Changes to a minibinder against a Chitinophaga ECF sigma factor

The target was the RNA polymerase sigma-70 factor, ECF subfamily, from Chitinophaga.

Target sequence: MAGDDRNNVNELLLQTAEGDVHAFTSLFDIFWPGVYAHILSFLKQAALSEEVSQDIFVSLWNNRARLASVKDFKSYLFIITRNRIFSELRKKQELMDESALEHLREPGSQPDEQLKYKEFFNQVMDAIEQLPPRKKEVFKLSRLENLSRKEIAERTGLTYGTVNQYLIDATVLIRTRLQAIAGKELMVLLVFILEGPVKNFF

Starting binder: DRDRDRDRDRDRERAMLFFNVVSDLFGEELLELLRSGSPREPIEALVEAYRPILRFIEEMAGKDPRLRALVRANIAYQQEFLRSL

Predicted complex (target, then binder):
């Protein structure tokens, strides 16, 4: 029964989080065929799809402690799979033809939704610009130019420890500012659609 | 011409900074949503907000058919995921 299967999966998640390899093997056996088939339907290449599927399960094992708090593993797994599929499609520089998307149902839109995204964008940019100058410099090198902490230290003349502390401080200042202003649901929606393929487009 | 190109480059930099900051700061909130609740309602809200989100992305980053296609593909994936539930 569906309820019994979900409870059994939840038990396997808890056991896997504690390092039980047999529980993880059971999760693998249950979910791998669906993950592989889903990936294959998008990537079209059996060898690549197998590799990507294996990488997903390796990542699940490496982060197994987090599995103890997952309440809907099927949904969690499908979101992870989505991110990997679109990452691979971007690597192959494949864009879906707009004509292939014509069956896509176009949901309605509401005008005031557009204004709140623009207002939030401005608030994010303002929060960054309000950082103290050296922390702002380090933060932009990290987030705009994607430099490692070592590369930032070399560029700025700061120690690795100072760069690390500046990034922590800047992140805390910006997070605190934005959480006071914006709703959690808006943040999650933006992260959800922007994560992976869209972000990496830049 | 040069001024327009410089303005587009600055707009792309601001968009990239925004995306990286939002992703890094609120990615844990996404993971918590996935762990502690059903993603159905947030995904339905995302699908319903498709046009204002796409318009917002195009305002920030400029209109680009590849970016538009990636956003539409993401929404199509979410609609298929909802049907699989």
């Amino acid at each position: 029964m569906a309820g019994d299967d979900r409870n059994n999966v939840n038990e396997l998640l808890l056991q896997t989080a504690e390092g039980d390899v047999h529980a993880f093997t059971s999760l693998f056996d249950i979910f791998w065929p669906g993950v592989y088939a889903h990936i294959l339907s998008f990537l079209k290449q059996a060898a690549l799809s197998e590799e990507v599927s294996q990488d997903i399960f390796v990542s699940l094992w490496n982060n197994r402690a987090r599995l103890a708090s997952v309440k809907d593993f099927k949904s969690y797994l499908f979101i992870i799979t989505r991110n990997r599929i679109f990452s691979e499609l971007r690597k192959k520089q494949e864009l879906m033809d707009e004509s292939a998307l014509e069956h896509l149902r176009e949901p309605g839109s509401q005008p005031d939704e557009q204004l709140k995204y623009k207002e939030f964008f401005n608030q994010v940019m303002d929060a960054i610009e309000q950082l103290p100058p050296r922390k702002k410099e380090v933060f932009k090198l990290s987030r705009l130019e994607n430099l490692s902490r070592k590369e930032i230290a070399e560029r700025t003349g700061l120690t690795y420890g100072t760069v690390n502390q500046y990034l922590i401080d800047a992140t805390v200042l910006i997070r605190t500012r934005l959480q006071a202003i914006a709703g959690k649901e808006l943040m999650v929606l933006l992260v959800f659609i922007l994560e992976g393929p869209v972000k990496n487009f830049f | 011409d040069r001024d327009r190109d410089r303005d587009r480059d600055r707009d792309r930099e601001r968009a990239m900074l925004f995306f990286n900051v939002v992703s890094d700061l609120f990615g844990e909130e996404l993971l918590e949503l996935l762990r502690s609740g059903s993603p159905r309602e947030p995904i339905e809200a995302l699908v319903e907000a498709y046009r204002p989100i796409l318009r917002f992305i195009e305002e920030m980053a400029g209109k680009d058919p590849r970016l538009r296609a990636l956003v539409r593909a993401n929404i199509a994936y979410q609609q298929e995921f909802l049907r699989s539930l």

All structures and outcomes here were predicted by computer, and none was checked by experiment.

1. With G27->S, predicted binding improved greatly. G27, in the binder's first helix, had only grazed target V191, whereas the serine hydrogen-bonded to target N83 in a shifted pose. Binder N20 and D24 engaged target R90, binder S23 bonded to target R82, and binder F19 left target L194 and F202. One added hydroxyl apparently favored a whole new polar network. This candidate became the running best.

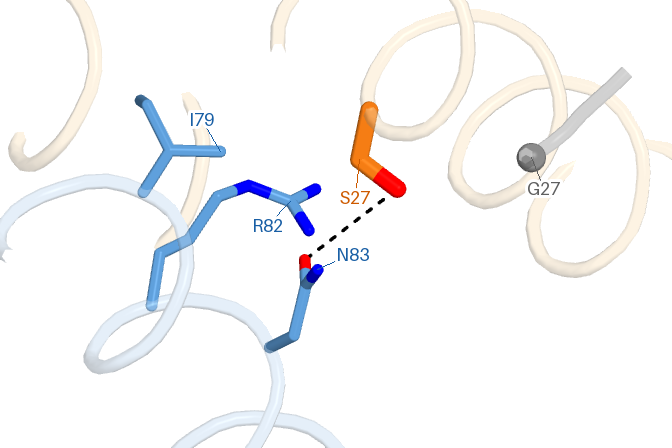
G27->S near target I79, R82 and N83, with the old binder laid onto the new pose, the old side chain gray, the new one orange and target residues blue. In every panel, a dashed line is a polar contact in that particular model; the discussion ignores those that don't recur across predictions.

2. Once L17->A/A45->W was introduced, binding was expected to fall far below the running best. Binder L17 had nestled against target I128, K140, R143 and L144, while A45 in helix 2 had no stable partner. The candidate could not be placed reliably on the target. Losing the leucine's packing was a plausible cause, though the bulky tryptophan could also have contributed.

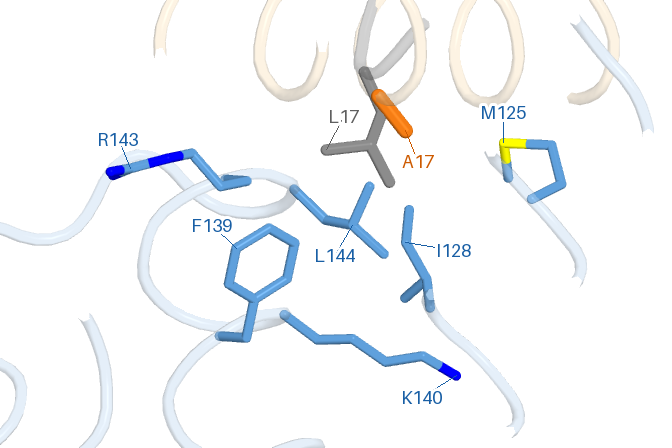
L17->A with target M125, I128, F139, K140, R143 and L144.

3. The prediction placed R68->A about level with the running best. In helix 3, binder R68 had sat near another positive charge, target R105, and alanine made no lasting contact. Relieving that repulsion seemed to matter little, and the arginine stayed.

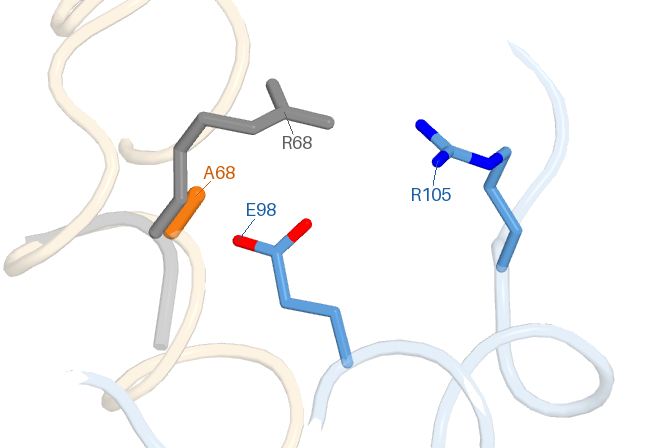
R68->A with target E98 and R105.

4. With N74->Y/L85->T, modelled binding weakened. The tyrosine kept the asparagine's hydrogen bond to target R82 and its contact with target F86, and the terminal threonine rested on target S75, which leucine had only brushed. Target R82 traded binder S23 for S27, and binder E58 lost its salt bridge to target R105. The larger ring may have disturbed the polar network, but neither change was tested alone, and both were dropped.

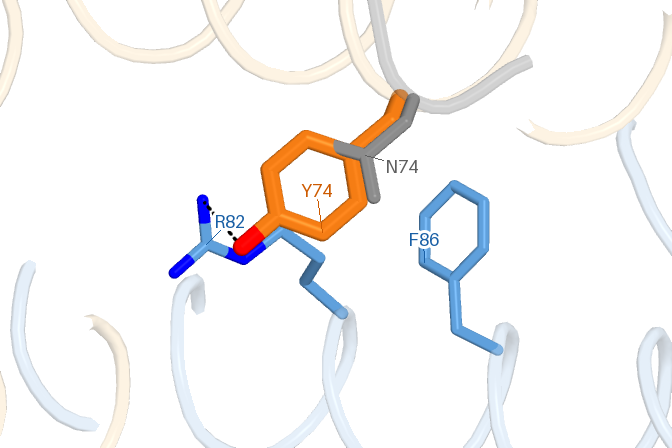
N74->Y with target R82 and F86.

5. For R35->Y/A73->V, binding was expected to decrease relative to the running best. Tyrosine removed a like-charge pairing with target R66, and valine reached target F42 and L89 in addition to F86. However, binder L34 lost its packing against target Y76 and I79, and the bridge from binder E58 to target R105 disappeared. Those losses may have outweighed the local gains.

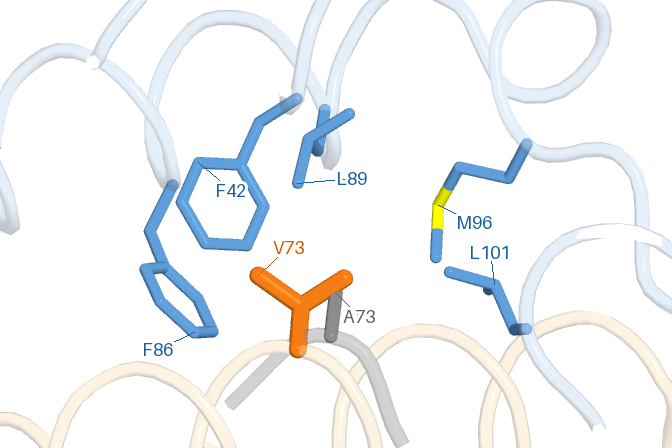
A73->V with target F42, F86, L89, M96 and L101.

6. Modelling put L25->F/L33->F far below the running best. Both leucines had made little or no contact, whereas F25 lay against target F139, T171 and I174, and F33 against target V188. The pose shifted, returning binder F19 to its original partners and breaking the links from binder N20, S23 and D24 to target R82 and R90. The added hydrophobic packing was apparently a poor trade for that network.

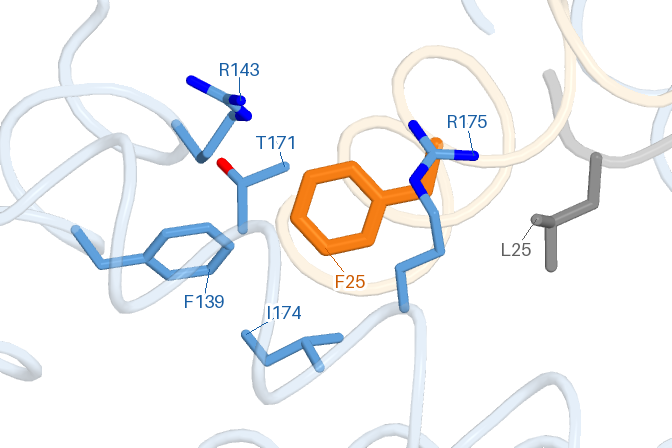
L25->F with target F139, T171, I174 and R175, the old binder laid onto the new pose.

7. With E28->Q, predicted binding held steady. The neutral amide gave up a salt bridge to target R175 and only skimmed the surface. Binder D24 also lost its bridge to target R90, while binder Y50 gained a hydrogen bond to target R82, perhaps in compensation. The change was not kept.

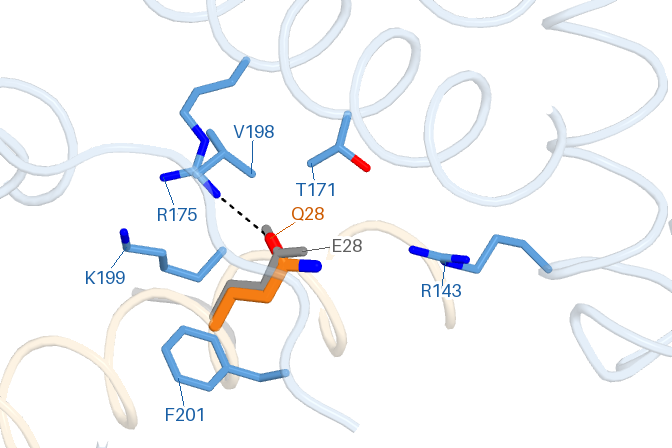
E28->Q with target R143, T171 and R175.

8. Once L46->V/N74->D was introduced, binding was expected to increase over the running best. Binder L46 had lacked a steady partner, but valine packed against target V188. Aspartate turned the hydrogen bond with target R82 into a salt bridge and still touched target F86. Binder F19, S23 and Y50 gained contacts with target F86, R90 and R82, respectively. A compact acid plausibly suited this arginine better than tyrosine had, although the credit could not be divided between the two changes. Both were carried forward.

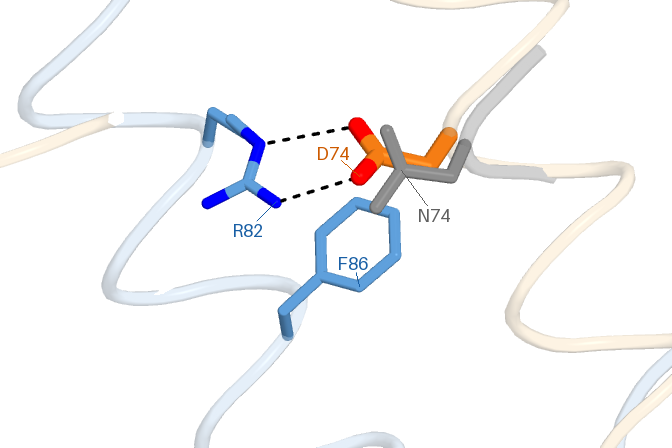
N74->D with target R82 and F86.

9. The prediction placed L30->F/Y77->R far below the running best. Binder L30 had touched target I79, and binder Y77 had sat among target H38, F42, F78, R82 and I85, hydrogen-bonding to the backbone of F78 and R82. No dependable complex emerged for the candidate. A positive charge probably fitted badly in that largely hydrophobic pocket beside an arginine, though crowding by the new phenylalanine could not be excluded.

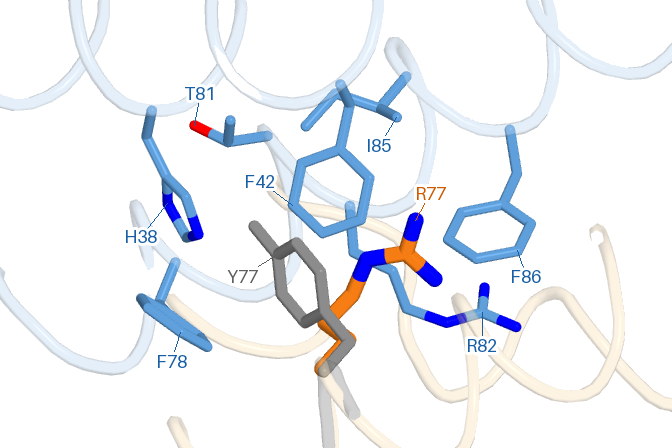
Y77->R laid onto the earlier pose, with target H38, F42, F78, R82 and I85.

10. With L33->D, computed binding stayed about the same. The leucine had no regular contact, and aspartate scarcely reached target M187. Binder E29 and R40 gained salt bridges to target R175 and E185, while binder S23 and D24 lost links to target R82 and R90. The exchanges may have cancelled out, and L33 was retained.

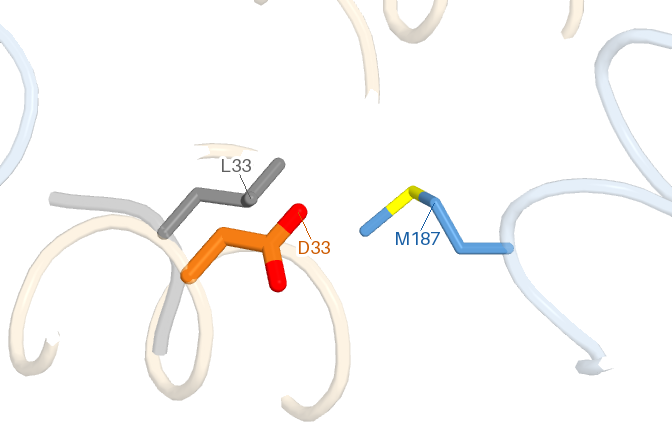
L33->D with target M187.

11. For A49->V/R55->L, binding was expected to stay level with the running best. Binder position 49 remained at the fringe of target L189, while position 55 swapped a salt bridge with target E106 for packing against target R105. That bridge seemed replaceable, but neither change was adopted.

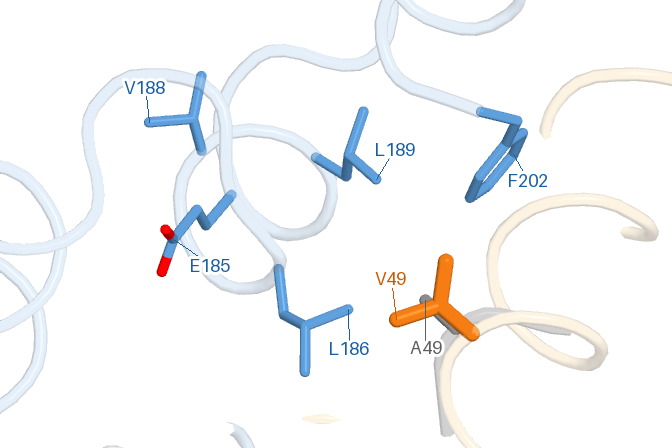
A49->V with target E185, L186, V188 and L189.

12. Modelling put L31->I/E58->Y on a par with the running best. Isoleucine kept the contact with target I79 and exchanged target Y76 for I80, so a similar side chain still covered the patch. Binder E58 had by then only a glancing contact with target R105, and tyrosine found no stable partner. The running best stood.

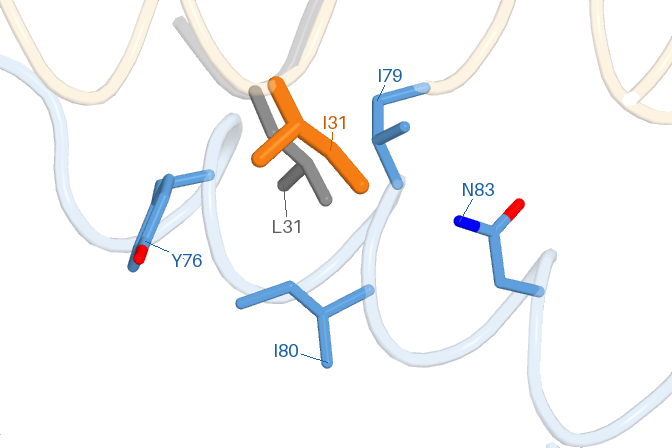
L31->I with target Y76, I79, I80 and N83.

13. With L17->Y, predicted binding weakened. Tyrosine still touched target K140, R143 and L144, but met M125 in place of I128. Binder E28 and R55 also lost their salt bridges to target R175 and E106. The site seemed to fit leucine better than a longer, polar-tipped ring.

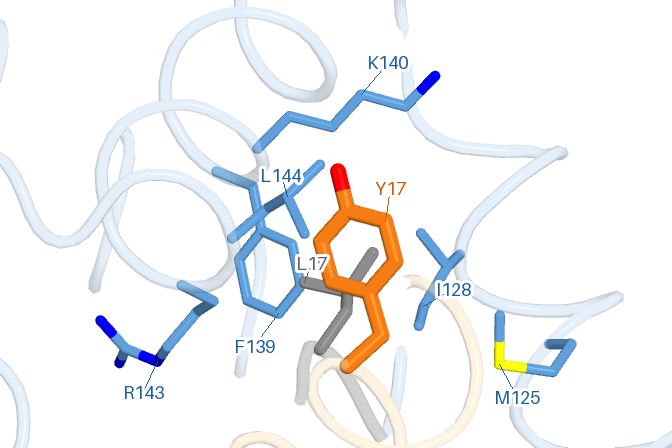
L17->Y with target M125, I128, K140, R143 and L144.

14. Once L30->M was introduced, binding was expected to match the running best. Methionine lay against target I79 just as leucine had, suggesting that either flexible hydrophobic chain could serve. Binder F26 also reached target I79, while binder D24 lost its bridge to target R90. Leucine stayed.

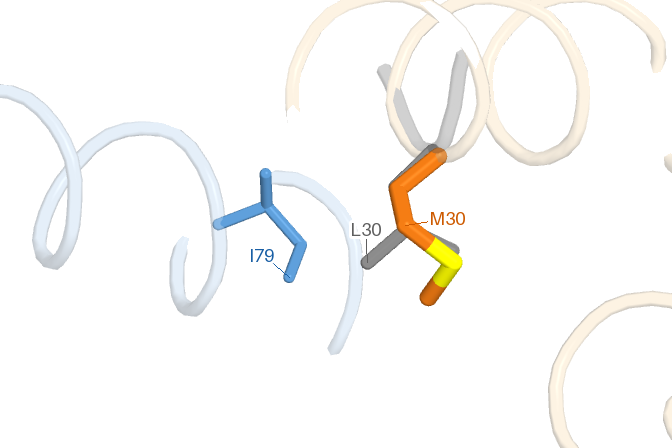
L30->M with target I79.

15. The prediction placed R14->A/E28->D level with the running best. Alanine kept the arginine's contact with target F121 but lost M125, and the shorter acid no longer bridged to target R175. As with glutamine at binder position 28, that bridge looked dispensable. Neither change was carried forward.

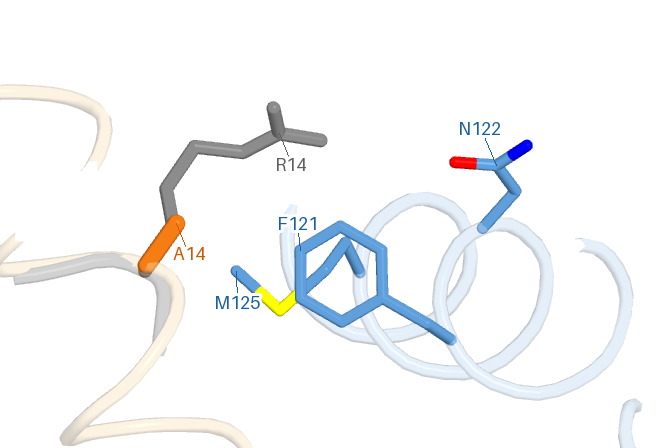
R14->A with target F121, N122 and M125.

16. With P65->E, modelled binding held steady. The proline, at the start of helix 3, had hardly touched target E98, and glutamate only brushed target L95 and E98. The position was probably too peripheral for its charge to matter, and proline remained.

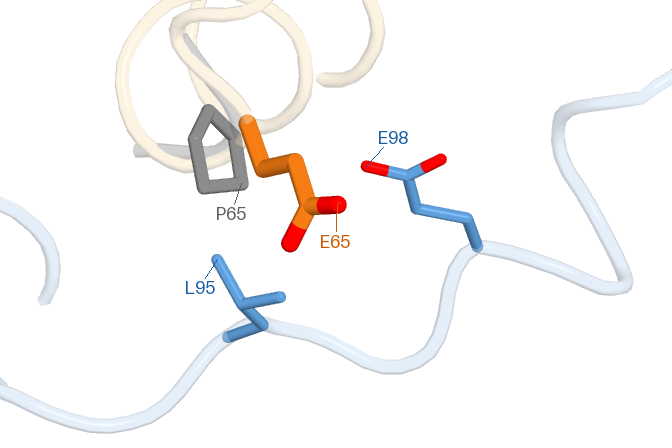
P65->E with target L95 and E98.

The overall best was candidate 8, carrying G27->S/L46->V/N74->D, which was predicted to bind far better than the starting design.

Final binder: DRDRDRDRDRDRERAMLFFNVVSDLFSEELLELLRSGSPREPIEAVVEAYRPILRFIEEMAGKDPRLRALVRADIAYQQEFLRSL

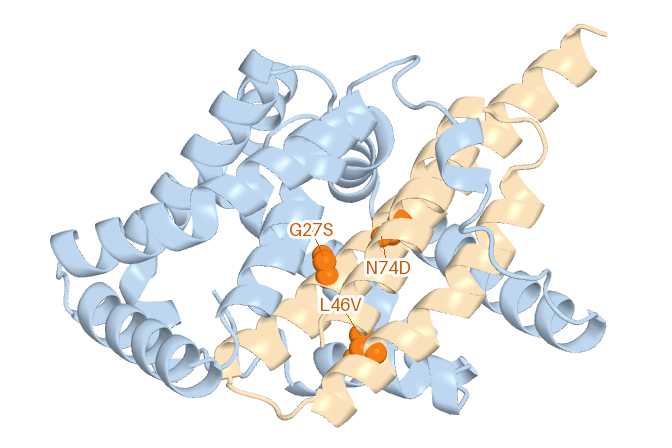
The final complex, with the target pale blue, the binder pale orange and the side chains from G27->S/L46->V/N74->D as orange spheres.

The predictions favored a binder that met target R82, N83 and R90 with compact polar or acidic side chains. Serine at binder position 27 had the clearest support, and N20, S23, D24 and D74 filled out the network. Around it, the preferred design used leucine at 17 against target I128 and L144, tyrosine at 77 in the pocket by target F42 and F78, and valine at 46 against target V188, though V46 and D74 were only assessed together. Binder F18, F56 and F81 supplied further aromatic packing but were never varied.

Binder positions 14, 28, 49, 55, 58, 65 and 68 tolerated the replacements tried, and 30 and 31 accepted similar hydrophobic residues. The predictions argued against tyrosine at 17 and, from paired changes only, against alanine at 17, arginine at 77 and aromatic rings at 25 or 74. Single links to target R82 or R90 could be lost at little predicted cost, but extra packing that came with losing several at once was strongly disfavored.